A nanobody against a sigma-70 region 4 domain

A surface that mixes greasy side chains with polar groups poses a double problem: a binder must cover the hydrocarbon closely without leaving buried polar atoms short of partners. The site studied here, made of helices and adjoining loops, was such a surface. It belonged to a Bacteroidota RNA polymerase sigma factor 70 region 4 type 2 domain-containing protein, and the binder was a 113-residue nanobody. All structures and binding effects below were computed, and none was measured in an experiment.

Target sequence: MLNKIIKMKQVIDSLPPKCREIIIMNKLQGVKYKDIAEHRGISVKTVESQMRIAFNKIREAFKEDYALMFLMFG

Starting nanobody: DVQLVESGGGLVQPGGSLRLSCAASESLSKNSPMAWYRQGPGEQRELVAVILKGGITAYADSVKGRFTISRDNAKNMVYLLMSNLRPEDTAVYYCNRLFTEPWGQGTQVTVSS

Modelled complex:
Amino acid sequence: MLNKIIKMKQVIDSLPPKCREIIIMNKLQGVKYKDIAEHRGISVKTVESQMRIAFNKIREAFKEDYALMFLMFG
Amino acid sequence: DVQLVESGGGLVQPGGSLRLSCAASESLSKNSPMAWYRQGPGEQRELVAVILKGGITAYADSVKGRFTISRDNAKNMVYLLMSNLRPEDTAVYYCNRLFTEPWGQGTQVTVSS
């Protein structure tokens, strides 16, 4: 389990900076999309787009491990 | 901003026990993964224990069976109960939300005879 969590850190670190920041804020820190948008000076639509990009890249790396993705990102 | 303050470290003999505490300045999301890390002398900071959604825990092999992470969301606290301590557990211990910066000052644990 812990080795998979460490590997997930490497995948997250490889994300483009904007979408990396957004997935960390929303999924790991619990910040709402509206608050992320306000903090970054961007639209909620942009937050949604960046989140989709982040999840597509993570899903590609961890496609078979739905349990880990659920436990970390819900 | 949430600030996290570690405490409960100290000097302990091999085989001893300590409970580390992590106090949050604000309510943490009930489902936010929380983690303990440690950094020994001249070493990189390493992930030691994680508590995930639903209270599911994971541990580094070096501490499995000896350390227990837990959380009390009502008190905004995260704990690390360390048992059967060994000299190699000597480190500064840090608490944080998983994969999140910045780091606090940590709490020093020294295991020595």

Numbering runs sequentially along each chain and follows no antibody scheme. Target residues are always marked as such, and all others belong to the nanobody. Each variant was built on and compared with the current lead, initially the starting design.

The first variant carried A58F in CDR2, where alanine lay against target M1 and L2. It ranked worse. The phenylalanine reached target M1, I5 and L71, but L52 left target I5 and K53 lost its packing and backbone hydrogen bond with target L71. The ring probably gained its contacts by displacing the rest of the loop.

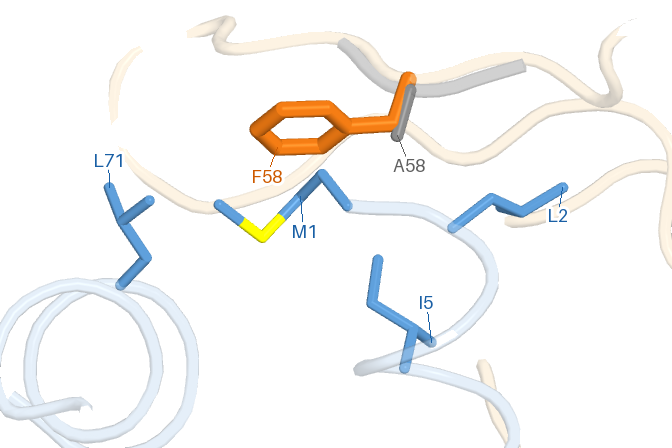
A58F with target M1, L2, I5 and L71, showing the old side chain in gray, the new one in orange and target residues in blue. In every panel, a dashed line is a polar contact in that particular model; the text follows the consensus of the predictions, so the two can differ.

P33F in CDR1 was combined with V50I and K53Y in CDR2. P33 had touched target L28, V50 target I5, and K53 target L71 and G74. The combination was predicted to impair binding. F33 added a backbone hydrogen bond to target L28 and reached target M72, and I50 reached target L2, but Y53 kept no stable contact. L52 and L98 also left target I5. These losses may have outweighed the gains, though no single replacement could be blamed.

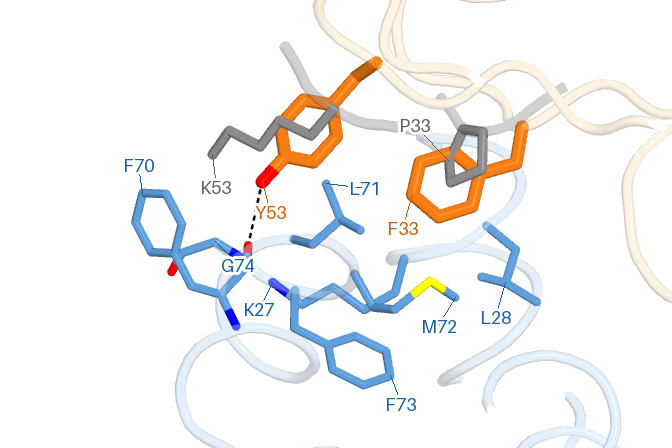
P33F and K53Y with target residues including L28, L71, M72 and G74.

L98P replaced a CDR3 leucine that rested on target I5. This variant was inferior by the score. Proline only grazed target L28 and M72, while P33 shifted from the former to the latter. The short, rigid ring probably could not reproduce the leucine's packing.

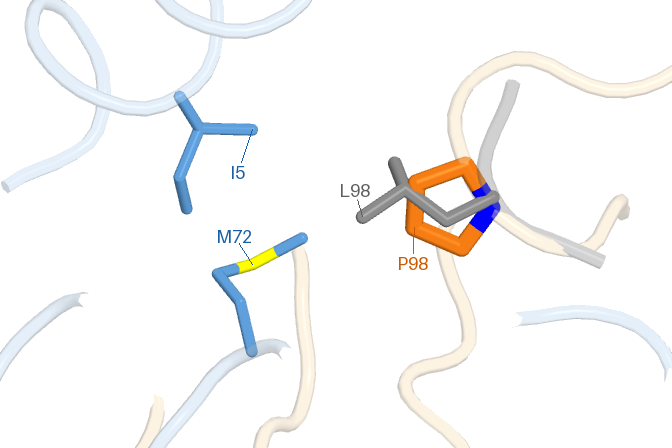
L98P with target I5 and M72.

F99R exchanged the CDR3 ring that lay among target I5, M8, K9, I12, L28 and M72. It ranked far worse, and the complex could not be modelled with confidence. A charged group would plausibly be costly to bury in this largely hydrophobic hollow, especially near target K9.

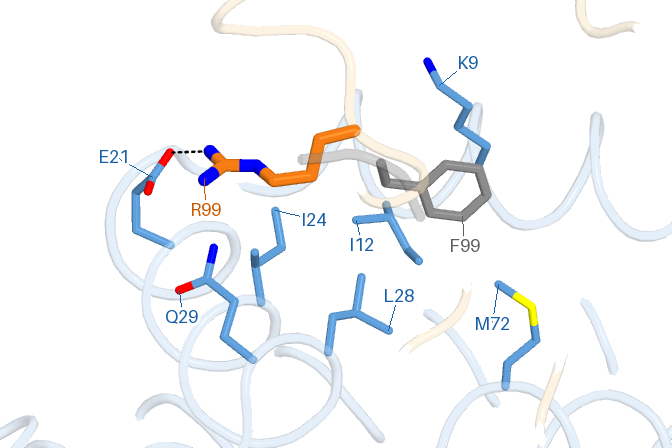
F99R with target residues including K9, I12, L28 and M72.

R97K shortened a CDR3 side chain that leaned on target Q29. Predicted binding was essentially unchanged, and the current lead stayed. Lysine formed a hydrogen bond to the backbone of target Q29, apparently an even trade for the arginine's packing.

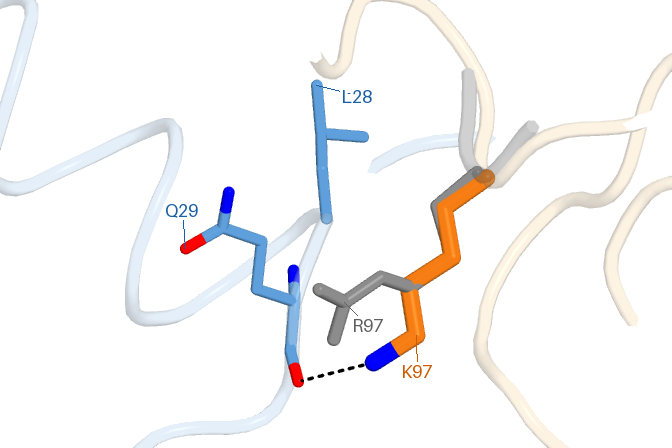
R97K with target L28 and Q29.

R97V put a small hydrophobic residue in place of the same arginine beside target Q29. It ranked about level with the current lead and was not kept. Valine packed against target L28 instead, suggesting that a positive charge was dispensable in this background.

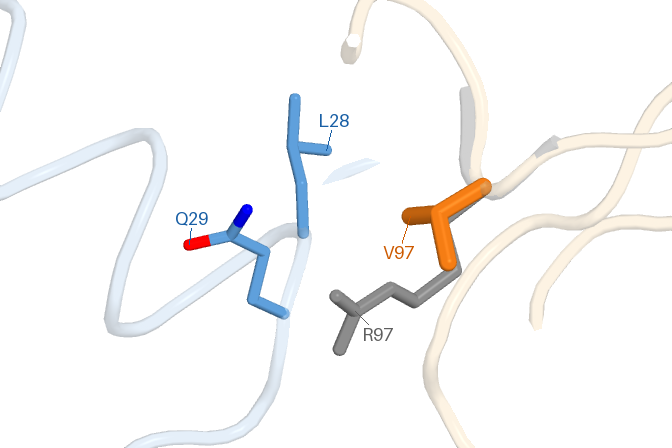
R97V with target L28 and Q29.

A58G and Y59F in CDR2 came together with F99H. A58 had touched target M1 and L2, Y59 had brushed target L2, and F99 had filled the hydrophobic hollow. The variant was far inferior by the score, with no reliable binding arrangement. A smaller, more polar ring at 99 was a plausible cause, consistent with F99R, but the other replacements could have contributed.

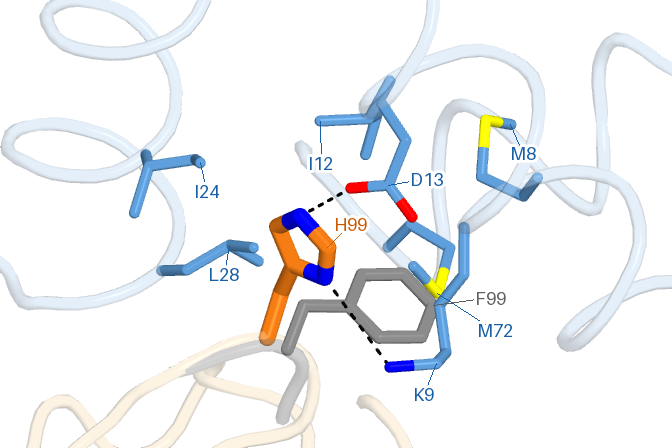
F99H with target residues including M8, K9, I12, L28 and M72.

K53R altered the lysine that packed against target L71 and G74 and shared a backbone hydrogen bond with target L71. It was predicted to improve binding and became the current lead. Arginine kept those contacts and added both packing on target F73 and a hydrogen bond to its backbone. R97 also gained a hydrogen bond to the target Q29 backbone. Arginine's longer reach and additional donors probably suited the carbonyls at this end of the target.

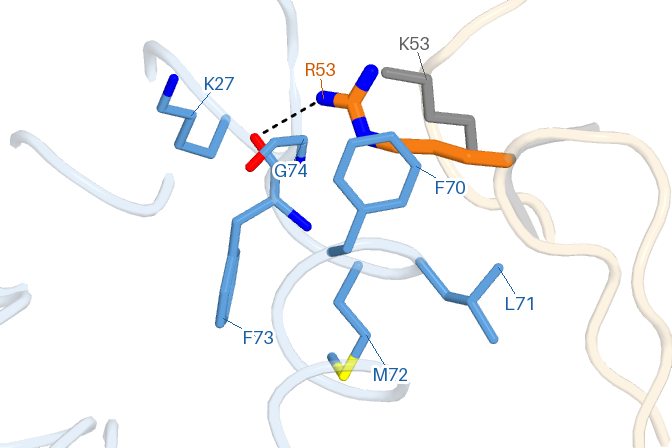
K53R with target residues including K27, L71, F73 and G74.

Y59H changed a tyrosine that only skimmed target L2. The score hardly moved, and the replacement was left behind. Histidine was just as peripheral, which probably explained the indifference.

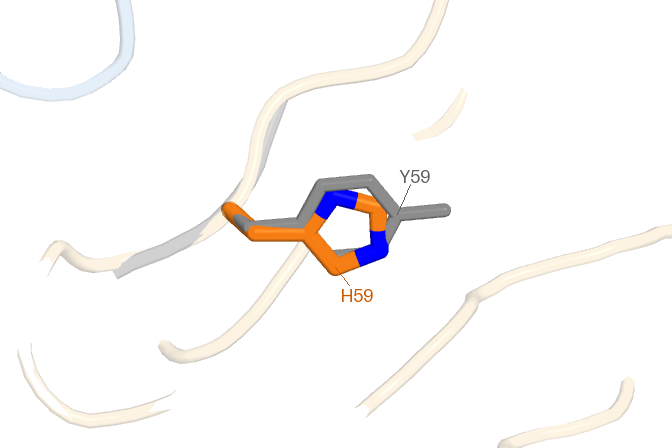
Y59H, with no target residue close enough to be drawn.

S32I replaced a CDR1 serine that, in the current lead, lightly touched target L28, Q29 and G30. The variant ranked better and took over as the current lead. Isoleucine packed against target L28 and G30, so its larger hydrocarbon surface likely turned a loose approach into a useful contact.

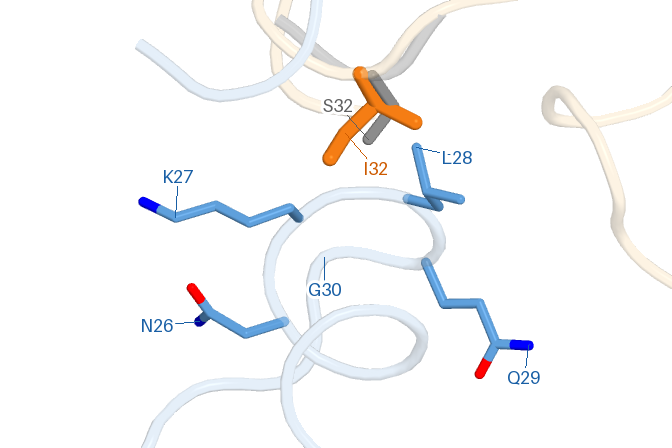
S32I with target N26, K27, L28, Q29 and G30.

The next variant joined L28I in the nanobody's CDR1, G54F in CDR2 and T100S in CDR3. Of the old residues, only T100 had a steady contact, with target Q29. The set was superior by the score, and all three entered the current lead. F54 packed on target F70 and L71, I28 remained out of contact, and S100 merely brushed target L28 and Q29. R53 now lay near the like-charged target K27. The new aromatic packing was the most evident explanation for the gain, but it was never tested alone.

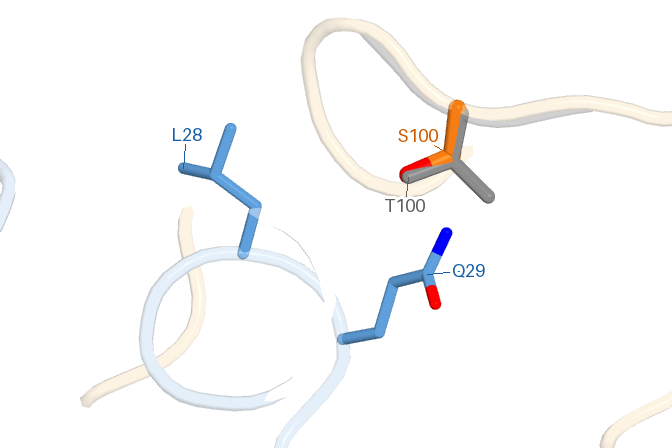
T100S with target L28 and Q29.

I32V, R53H and F54R were then made together. I32 had covered target L28 and G30, R53 had engaged target L71, F73 and G74, and F54 had rested on target F70 and L71. Binding was predicted to be greatly impaired. V32 only grazed its loop, H53 retained just target G74, and R54 just target F70. Thinner contacts at all three positions probably added up, although their shares could not be separated.

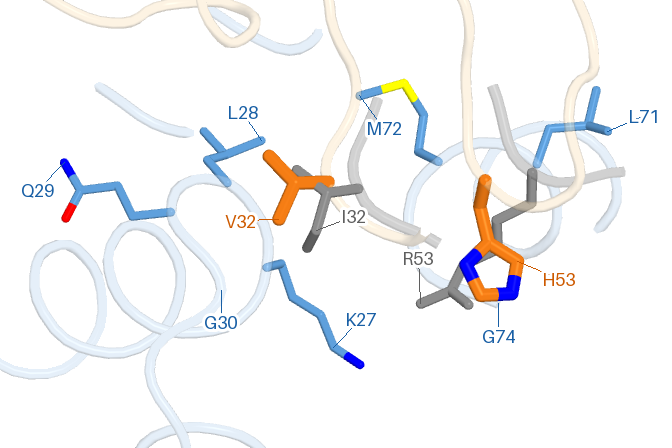
R53H and I32V with target residues including L28, G30, L71 and G74.

Y59W enlarged the ring that brushed target L2. The variant was comparable by the score and was not adopted. Tryptophan made no closer contact, again suggesting that this position lay at the margin of the site.

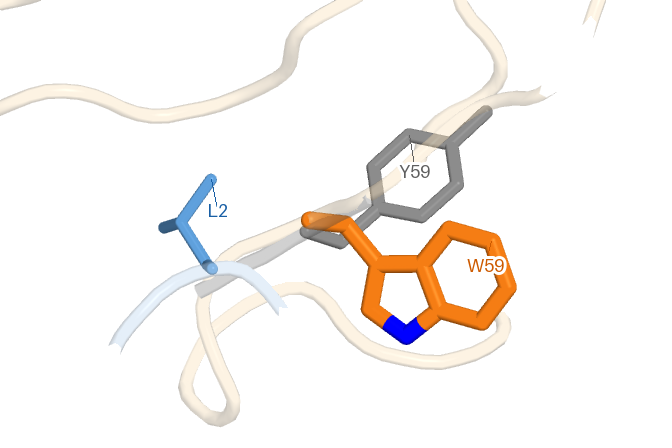
Y59W with target L2.

R97N replaced the arginine that now both packed on target Q29 and bonded to its backbone. It ranked far worse. Asparagine had no steady contact, I32 left target G30, and R53 lost its backbone bond to target L71, although L52 and F99 picked up other packing. A short polar side chain may have supplied neither the reach of lysine nor the hydrophobic contact of valine. Valine had been tested in an earlier background, however, and the contacts did not fully explain so large a drop.

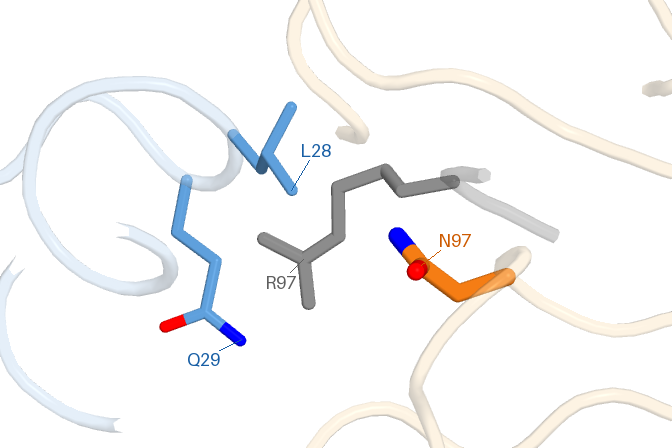
R97N with target L28 and Q29.

R53T shortened the residue that spanned target L71, F73 and G74 and lay near target K27. It was predicted to impair binding. Threonine packed on target L71 and hydrogen-bonded to its backbone, but no longer reached target F73 or G74. Those contacts were apparently worth more than any relief from charge repulsion.

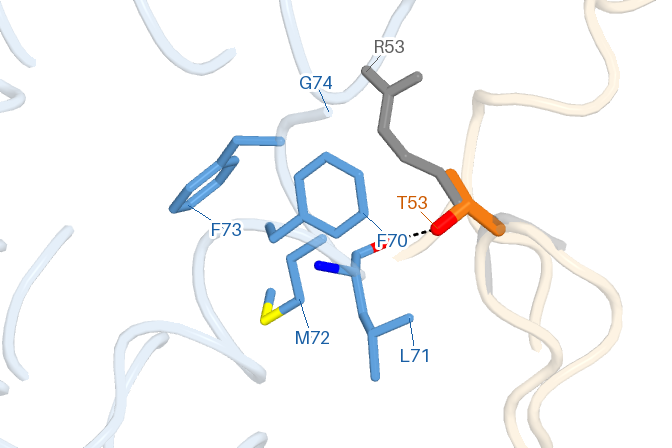
R53T with target F70, L71, M72, F73 and G74.

R53P was tried with I56K in CDR2 and the reversion S100T. R53 had hydrogen-bonded to target L71 and F73, I56 had packed on target L71, and S100 had skimmed target L28 and Q29. The variant ranked worse. P53 touched target L71 and M72 without either hydrogen bond, K56 still met target L71, and T100 remained peripheral. L52 and F54 both lost target L71. Proline's lack of donors and its constraint on the loop offered a likely explanation, though its effect was not isolated.

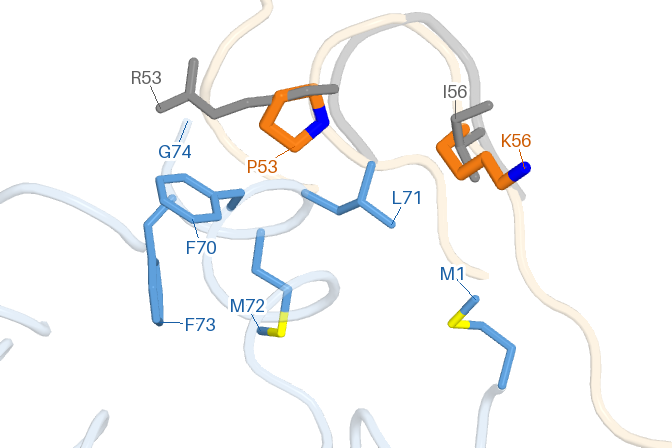
R53P and I56K with target residues including F70, L71, M72 and G74.

R97K was revisited in the current lead, where arginine packed and hydrogen-bonded at target Q29. No clear change in binding was predicted, so arginine stayed. Lysine preserved both interactions, presumably because it too was a long, flexible donor.

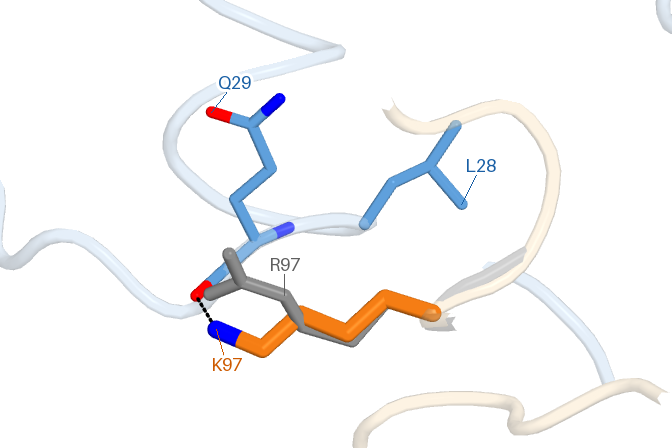
R97K with target L28 and Q29.

L52Q introduced an amide where a CDR2 leucine lay against target L71. It was inferior by the score. Glutamine still touched that residue, while R53 traded its backbone-to-backbone bond for a different hydrogen bond to the target L71 backbone. A polar group was probably a poorer match for this greasy patch, and may have shifted the loop.

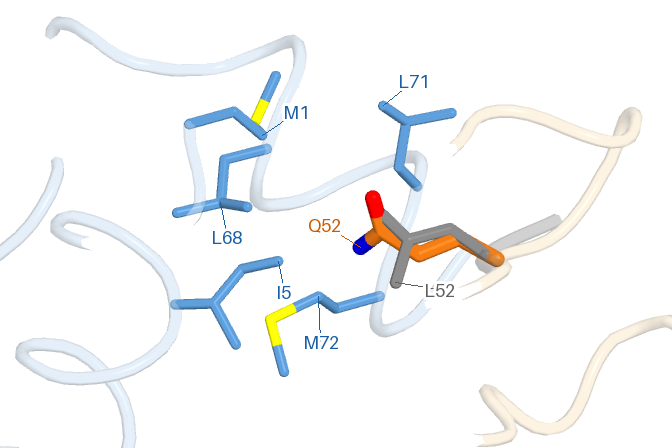
L52Q with target M1, I5, L68, L71 and M72.

The best design overall carried L28I, S32I, K53R, G54F and T100S. It ranked far better than the start, and its interface was predicted with confidence.

Final nanobody: DVQLVESGGGLVQPGGSLRLSCAASESISKNIPMAWYRQGPGEQRELVAVILRFGITAYADSVKGRFTISRDNAKNMVYLLMSNLRPEDTAVYYCNRLFSEPWGQGTQVTVSS

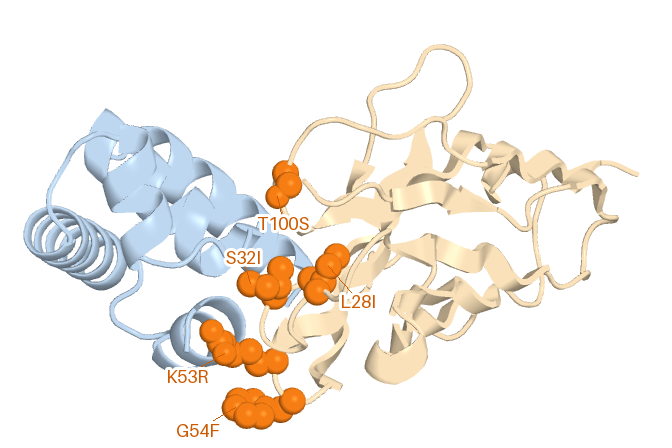
The final complex, with the target in pale blue, the nanobody in pale orange and side chains that differ from the start as orange spheres.

Taken together, the predictions favored a hydrophobic core with hydrogen bonds to the target backbone at its edges. The core was F99, against target I5, K9, I12 and L28, supported by L98 on target I5. L47, V50 and a small A58 covered the target's N-terminal residues. L52, F54 and I56 surrounded target L71, with the support for F54 coming from a combined variant. I32 and P33 covered target L28, and isoleucine was preferred to serine at 32.

At the edges, the predictions favored arginine at 53, long enough to reach the target F73 backbone, and arginine or lysine at 97 beside target Q29, where valine was also tolerated early on. Position 59 accepted different rings without gain. They disfavored charge at 99, a bulky ring at 58, proline at 98, glutamine at 52, and short polar residues at 53 or 97.